Scientist: The target is a carbonic anhydrase from Bacillota, with this sequence: MKNGQHPFAVIVSCSDSRVPPELLFDQALGDLFVVRVAGNVVTPVEMGSIEYAVEHLKVPLVVVLGHEECGAVTAAVQGGETHGSIAAIIEKIKPAVNEARVTKATGKDLIEKSADLNIQNALMDIAKSPIIKEGVETKQVRVIGAKYDLDEGLLKLMND

The starting minibinder is: QERSLLRQARRLQEGPDSPEARRIARRLRRDFRRYLREVRRSGRRPTARIQFVYLIISSVLTAFEGFLERLRRRRRRRRRHQ

Co-folded model of the target and the binder:
């Protein structure tokens, strides 16, 4: 099983149906190890998948892929009651929203700034993994943030 | 063109300790530079696909450099024990 796949990268992306990683990047079957969850959040479960790919599959690249007009980020900005397990996603995004509000951004700008900070928070969470930290320090893997522009079909790369 | 780069990258990723690895890396760097020049000459804005090919190739090459660094450290250790 481990020797049957050789992906170039782990893609941590949103479940949004408009952001299918293989189609966006024109990659073939087996080229990507995909971790999808609403709001491209990283909890211990997602982290386990990322660590597996880096340690066992030797992927040289991890991309946290956010996108414009993210519904999960929008929901976290708008607030209100959340029911069931949706609350777990919203609570993971809220620190980014709170940080974005400090900048006085409003409306759509608040949503997009929150999405940017949410990507950065996921990158920071990934960087805390001892497995990932060692891989980065020894040049085995790079961890990059990116935001997909749904209108132009472009990536905005972020600091790693 | 992009598929050729990705094939070379996969060979390097899967066999960094092979006798051919340094030759593959040199060829990949050369072909990658040519690809980037052609993208720039075309005047097109880099699509997400082009940006992702750039990320893959550069990351595979960086990982190979890390591998060579670790190999060099092991060689220095062995010389000290002789």
């Amino acid at each position: 099983m481990k020797n049957g796949q050789h992906p170039f990268a782990v893609i941590v992306s949103c479940s949004d149906s408009r952001v299918p990683p293989e189609l966006l990047f024109d990659q073939a079957l087996g080229d990507l190890f995909v971790v999808r969850v609403a709001g491209n959040v990283v909890t211990p479960v997602e982290m386990g998948s990322i660590e597996y790919a880096v340690e066992h599959l030797k992927v040289p690249l991890v991309v946290v892929l956010g996108h414009e007009e993210c519904g999960a980020v929008t929901a976290a900005v708008q607030g209100g009651e959340t029911h069931g397990s949706i609350a777990a996603i919203i609570e993971k995004i809220k620190p980014a929203v709170n940080e974005a509000r400090v900048t006085k951004a409003t409306g759509k700008d608040l949503i997009e700034k929150s999405a940017d900070l949410n990507i950065q928070n996921a990158l920071m969470d990934i960087a805390k993994s001892p497995i990932i930290k060692e891989g980065v320090e020894t040049k085995q893997v790079r961890v990059i943030g990116a935001k997909y522009d749904l209108d132009e079909g472009l990536l905005k790369l972020m600091n790693d | 063109q992009e598929r050729s780069l990705l094939r070379q990258a996969r060979r390097l990723q899967e066999g960094p300790d092979s006798p051919e690895a340094r030759r593959i890396a040199r060829r990949l760097r050369r072909d990658f530079r040519r690809y980037l020049r052609e993208v720039r000459r075309s005047g097109r804005r880099p699509t997400a696909r082009i940006q992702f090919v750039y990320l893959i190739i550069s990351s595979v090459l960086t990982a190979f450099e890390g591998f060579l660094e670790r190999l060099r450290r092991r060689r220095r250790r062995r010389r000290r024990h002789q």

All structures and binding effects discussed here are computed, not measured.

The first candidate is F52→Y. How does it fare?

Colleague: It is predicted to bind far worse than the starting design. The binder's F52, in helix 3, rests against target I11, F25, Q27 and L32. Tyrosine adds a hydroxyl that may be hard to accommodate in this mostly hydrophobic patch, though the mutant has no reliable pose to confirm that.

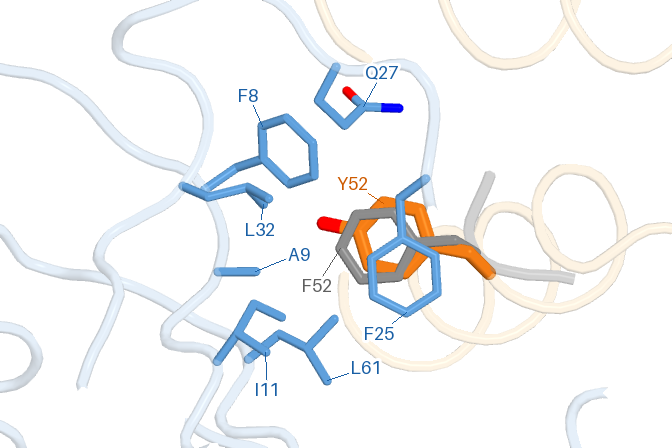
F52→Y beside target I11, F25, Q27 and L32, with the old side chain gray, the new one orange and target residues blue. Throughout, dashed lines are the polar contacts of just the one model drawn; the text follows the consensus of the predictions, so the two can differ.

Scientist: What about A63→D, also in helix 3?

Colleague: That is expected to reduce affinity sharply. The alanine only grazes target P60, K139 and Q140, and the aspartate version cannot be placed with confidence. A nearby lysine might seem to invite an acid, but burying that charge could cost more than it returns.

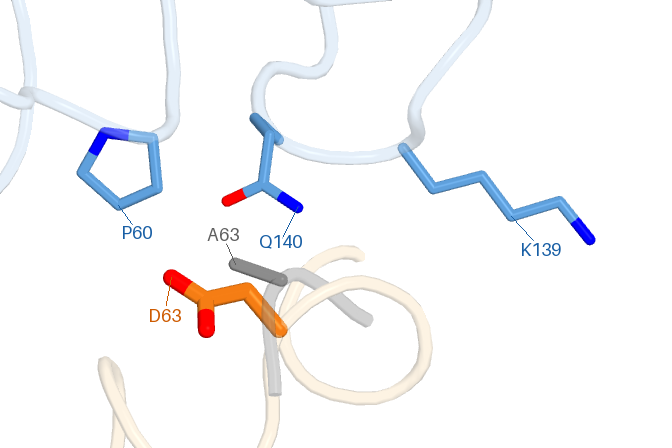
A63→D near target P60, K139 and Q140.

Scientist: And R10→Y, in helix 1?

Colleague: It underperforms badly in silico. The arginine forms a salt bridge with target D31, hydrogen-bonds to the H6 backbone and leans on F8. Tyrosine trades all that for a hydrogen bond to target D26, and binder R45 also loses its salt bridge with target E152. The long, charged side chain seems to matter.

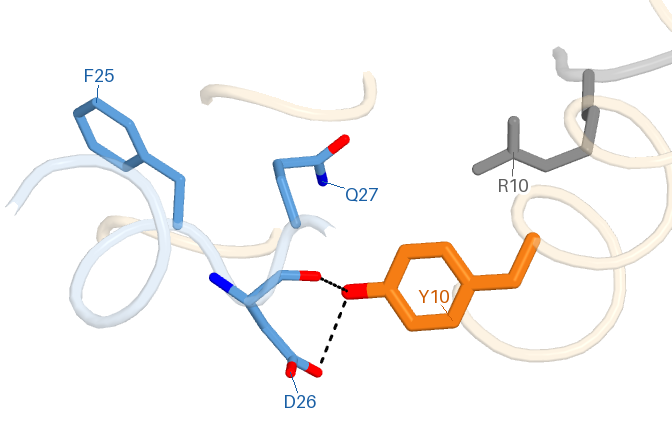
R10→Y near target F25, D26 and Q27, with the old binder laid onto the new pose.

Scientist: What does F52→I do?

Colleague: Predicted affinity is about the same, so the working design keeps phenylalanine. Isoleucine holds on to target F25 and reaches L155, while giving up I11, Q27 and L32. Apparently a different nonpolar shape can serve here without a ring.

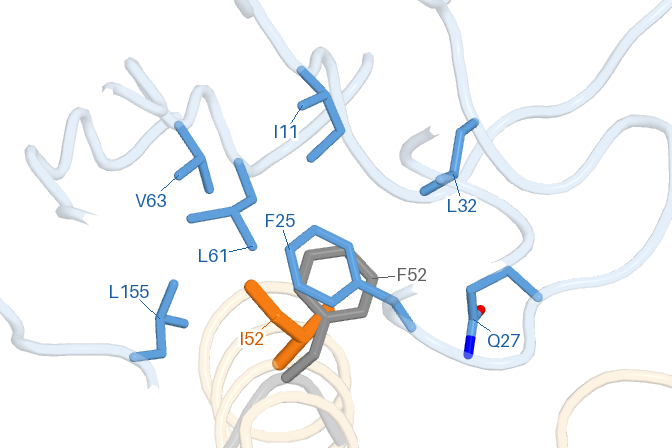
F52→I among target I11, F25, Q27, L32 and L155.

Scientist: How about R49→N, a turn earlier in that helix?

Colleague: It is predicted to bind worse. The arginine lies against target F25 and D26, whereas the shorter asparagine reaches only F25. Losing a positive charge near that aspartate may contribute.

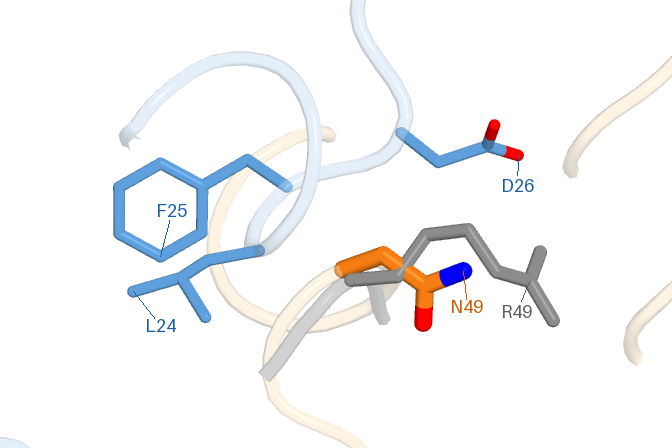
R49→N beside target L24, F25 and D26.

Scientist: What happens with A9→R/R10→Y/I56→T?

Colleague: The candidate falls far behind in silico and yields no trustworthy pose. All the replaced residues sit by target F8: binder A9 brushes it, while R10 and I56 press against it. R10→Y was already damaging alone, so we can't tell what the other mutations add.

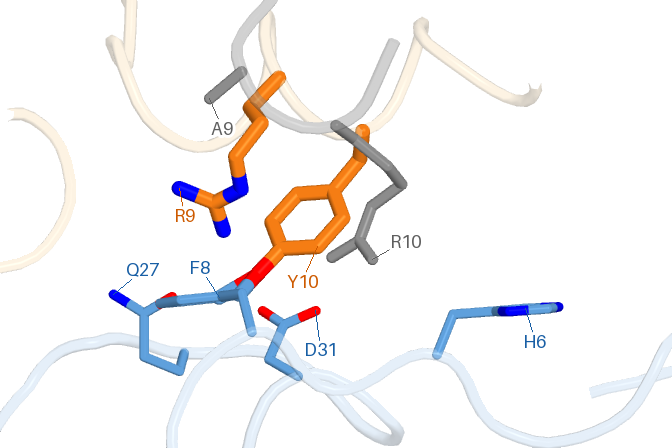
R10→Y and A9→R near target H6, F8, Q27 and D31.

Scientist: And R10→T/F52→W/G66→A?

Colleague: A large drop in affinity is expected, with no dependable placement on the target. Threonine cannot replace the salt bridge to target D31, tryptophan may crowd the patch around target F25, and alanine adds a methyl where helix 3 skims target T138 and K139. Any of them could be responsible.

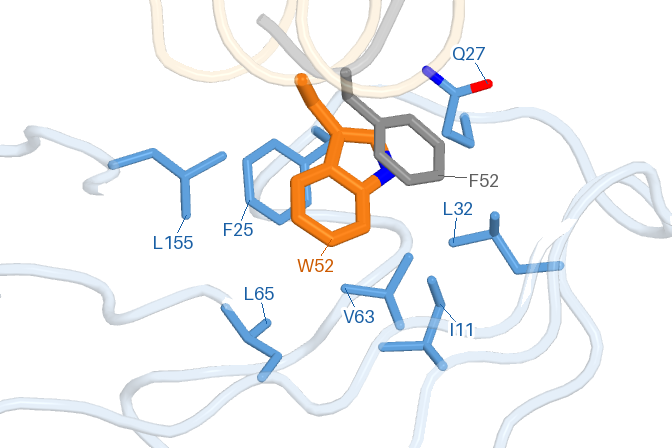
F52→W among target I11, F25, Q27, L32 and L155.

Scientist: What about Q51→M/L55→W/V60→Y, all in helix 3?

Colleague: This underperforms in silico, despite broader hydrophobic contact. The binder's W55 spreads beyond target L157 to F25, L61, V63, I144 and L155, and its Y60 settles against target F8 and P60. But methionine cannot make glutamine's hydrogen bond to the target L155 backbone. Binder R45 also loses target E152, and binder F52 loses target I11. Those losses may outweigh the added packing.

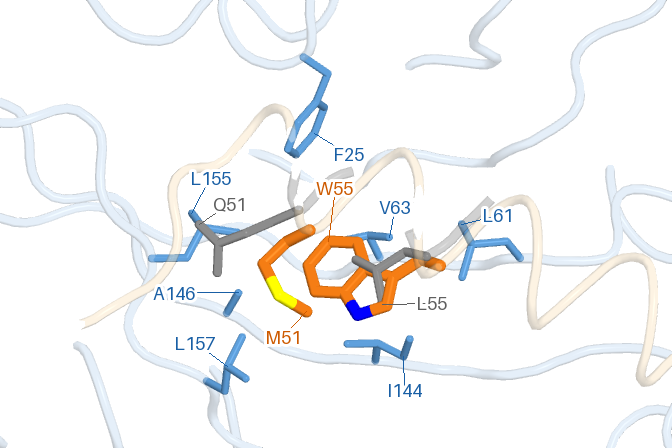
L55→W and Q51→M against target F25, L61, V63, I144, L155 and L157.

Scientist: How does Q13→M/T62→N/A63→S compare?

Colleague: It is expected to enhance affinity and becomes the working design. In helix 1, methionine gives up glutamine's hydrogen bond to the target P7 backbone and nestles against target F8 and P60. In helix 3, asparagine keeps threonine's contact with target K139, adds a hydrogen bond to its backbone and touches R142. Serine, like alanine, hardly meets the target, while binder E69 now reaches target K139. The new packing and hydrogen bond are plausible reasons, but no mutation can be credited alone.

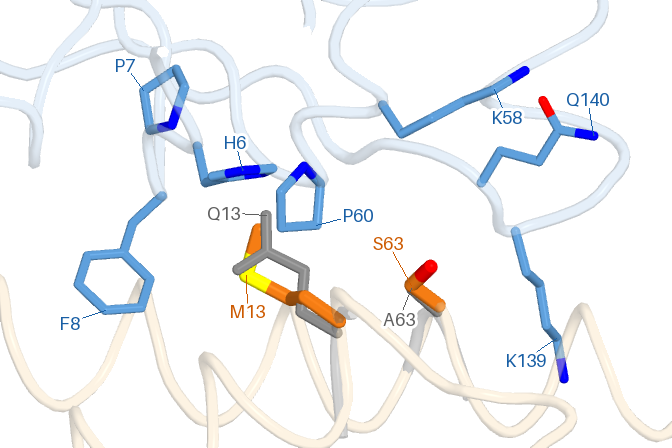
Q13→M and A63→S near target P7, F8, P60, K139 and Q140.

Scientist: From there, what does L6→F do in helix 1?

Colleague: It outperforms the working design in silico and is carried forward. Both side chains contact target F8, but an aromatic ring may fit against it better. Elsewhere, binder P46 gains a backbone-to-backbone hydrogen bond with target L155, and binder Q51 and Y54 meet target L157, which suggests the whole binder seats more snugly.

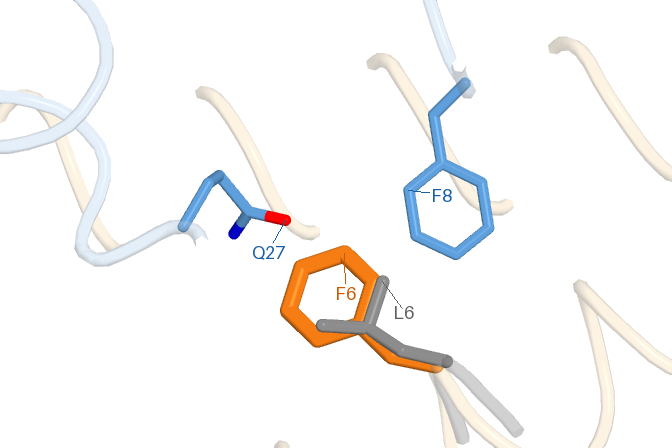
L6→F beside target F8 and Q27.

Scientist: And P46→L/T47→Y/S63→K?

Colleague: Binding is predicted to be much worse. In the loop before helix 3, position 46 loses its backbone hydrogen bond with target L155, perhaps because proline helped shape the loop. Tyrosine remains as peripheral as threonine was. Lysine gains a hydrogen bond to the target K58 backbone and contacts target P60 and Q140, but binder Y54 loses target L157. The individual effects can't be separated.

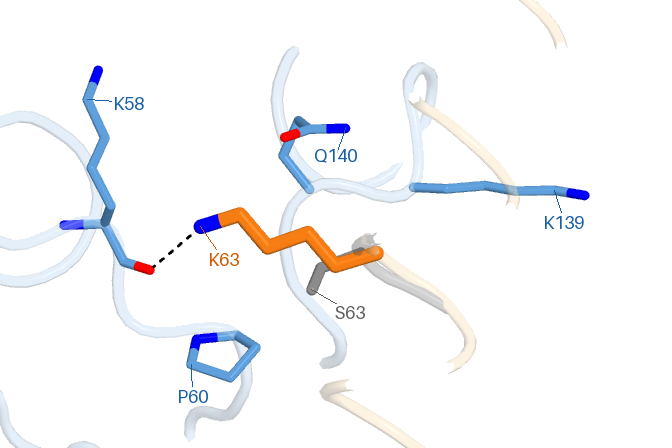
S63→K near target K58, P60, K139 and Q140.

Scientist: What comes of R49→Q/F52→Y/N62→L?

Colleague: It underperforms heavily in silico and adopts a different pose. Glutamine scarcely touches target D26, where arginine rested. Tyrosine keeps target F25 and Q27 but loses A9, I11 and L32. Leucine leaves target K139 and R142 for N159 and D160. F52→Y was harmful alone in the starting design, so it is a likely contributor.

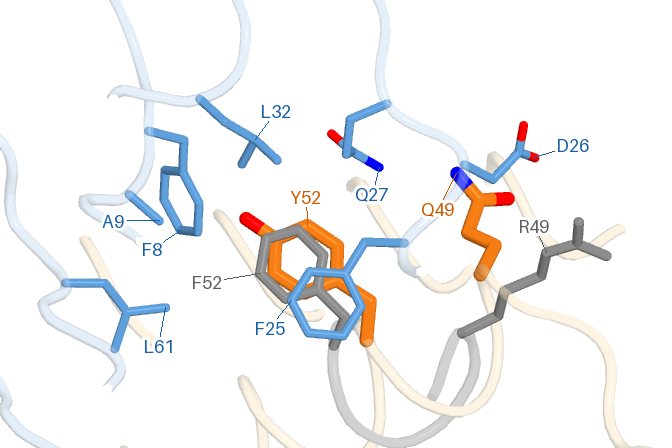
F52→Y and R49→Q near target F25, D26, Q27 and L32.

Scientist: How about A9→L/R45→K/T47→V?

Colleague: That is expected to reduce affinity greatly, and the pose shifts. Positions 9 and 47 go from slight contact to nothing consistent. In the loop, lysine still touches target E152 and hydrogen-bonds to the D151 backbone, but arginine's salt bridge with E152 and contact with L154 are gone. Binder R10 and P46 also lose their hydrogen bonds to the target backbone. Keeping the charge at 45 doesn't preserve the arrangement, at least alongside these other mutations.

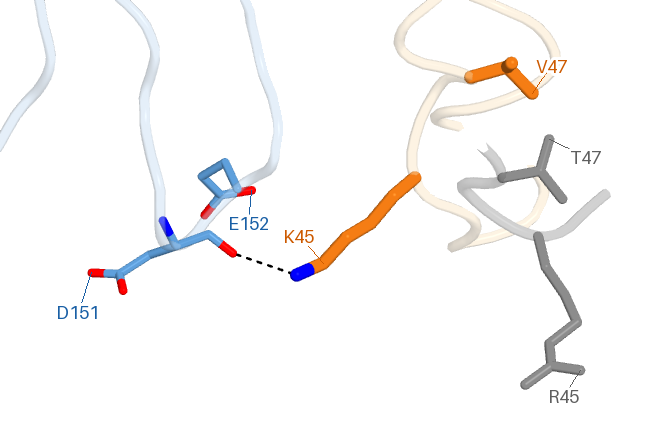
R45→K and T47→V near target D151 and E152, with the old binder laid onto the new pose.

Scientist: What about F52→L?

Colleague: It is predicted to bind much worse. Leucine retains target F25 and Q27 and picks up F8, but lets go of A9, I11 and L32. The binder shifts, breaking the R10 hydrogen bond to target H6 and the R45 salt bridge with target E152. Isoleucine was tolerated, albeit in the starting design, so exact shape probably matters as well as hydrophobicity.

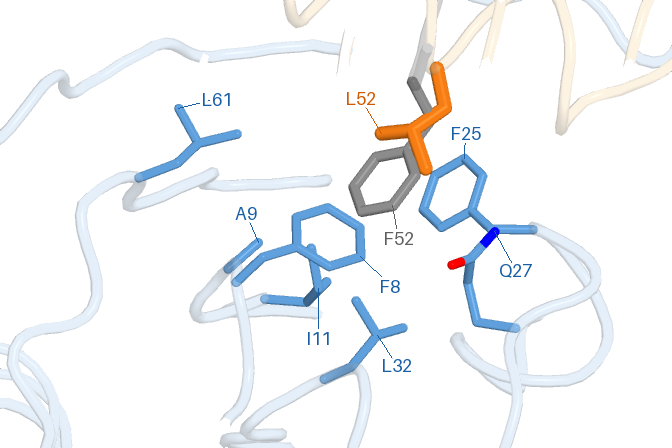
F52→L among target F8, A9, I11, F25, Q27 and L32.

Scientist: And R77→A, near the end of helix 3?

Colleague: A steep loss of affinity is predicted, although neither residue makes lasting contact with the target. The pose moves, with binder R10 losing its hydrogen bond to target H6 and binder R45 losing target E152 and L154. The contacts don't explain why such a distant change does this.

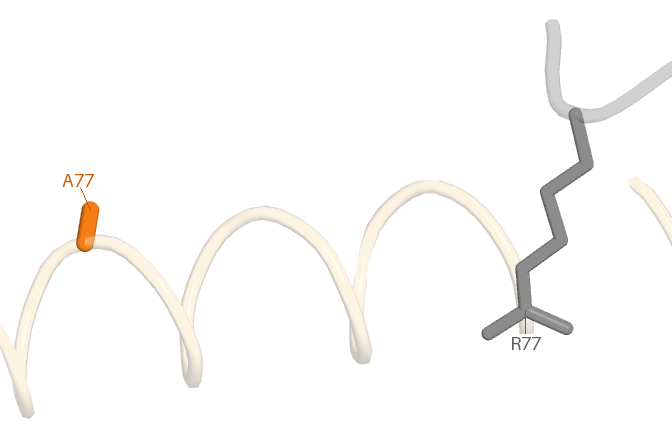
R77→A, with the old binder laid onto the new pose and no target residue close enough to draw.

Scientist: What does V53→F do?

Colleague: It underperforms in silico. Neither side chain at this helix 3 position engages the target, yet binder P46 loses its hydrogen bond with target L155, and binder Q51 and Y54 lose target L157. The extra bulk might disturb the binder's own packing.

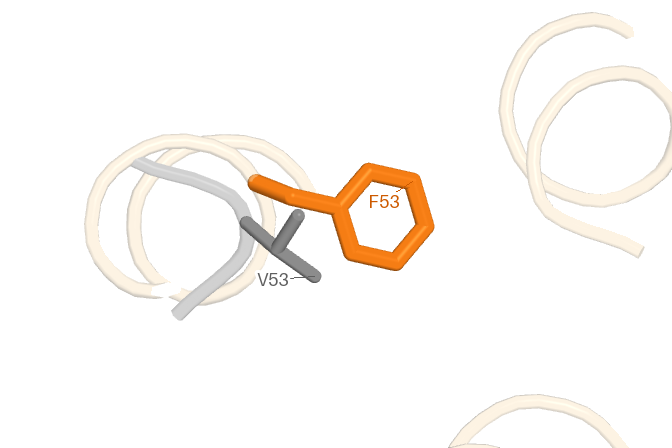
V53→F, with no target residue close enough to draw.

Scientist: And S42→T, in helix 2?

Colleague: That is expected to reduce affinity. Neither residue has a consistent target contact, but binder P46 again loses its bond to target L155, Q51 loses target L157, and I56 loses target L61. Any effect seems indirect, and its cause is unclear.

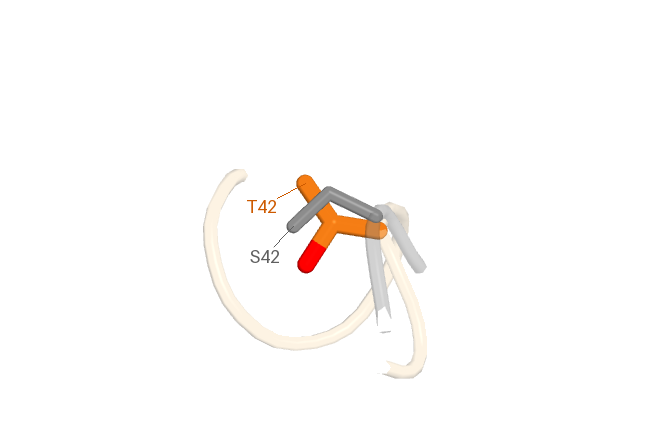
S42→T, with no target residue close enough to draw.

Scientist: Which design comes out best overall?

Colleague: The one carrying L6→F/Q13→M/T62→N/A63→S. It is predicted to bind better than the starting design, with a confidently modelled interface. Its sequence is: QERSLFRQARRLMEGPDSPEARRIARRLRRDFRRYLREVRRSGRRPTARIQFVYLIISSVLNSFEGFLERLRRRRRRRRRHQ

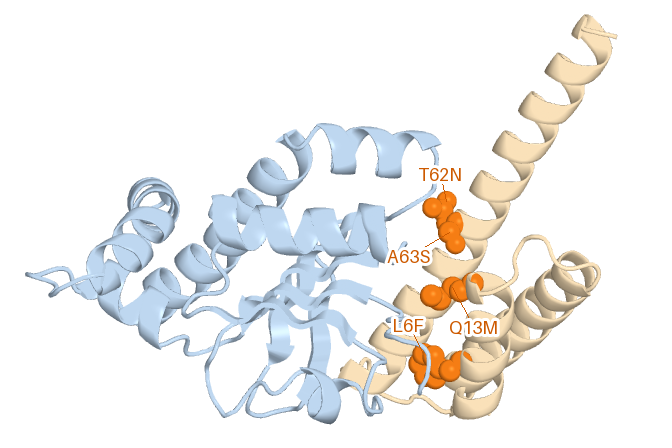
The whole final complex, with the target pale blue, the binder pale orange and the side chains that differ from the start as orange spheres.

Scientist: So what does this target want from a binder?

Colleague: The predictions favor a well-fitted hydrophobic center with polar anchors around it. Phenylalanine at binder position 52 covers target A9, I11, F25 and L32, with isoleucine a tolerated alternative in the starting design. Binder F6, M13 and I56 gather around target F8, where an aromatic at 6 improves on leucine. Binder A48 sits against target F25, while Y54 and L55 cover target L157.

Around that center, the predictions favor arginines at binder positions 10, 45 and 49, facing target D31, E152 and D26 respectively. Binder Q51 and the backbone of P46 hydrogen-bond to the target L155 backbone. Further along helix 3, small polar side chains suit the surface: binder S58 and S59 bond to target R142, and N62 to the K139 backbone. Beyond them, binder E69 pairs with target K139, and R70 bonds to the target T138 backbone. Position 63 does best in these candidates when small and uncharged.

The predictions argue against tyrosine or leucine at 52, tyrosine at 10, asparagine at 49 and aspartate at 63, and added bulk is no sure substitute for polar contacts. They also favor leaving binder S42, V53 and R77 alone, since even mutations away from the target can unsettle the modelled interface.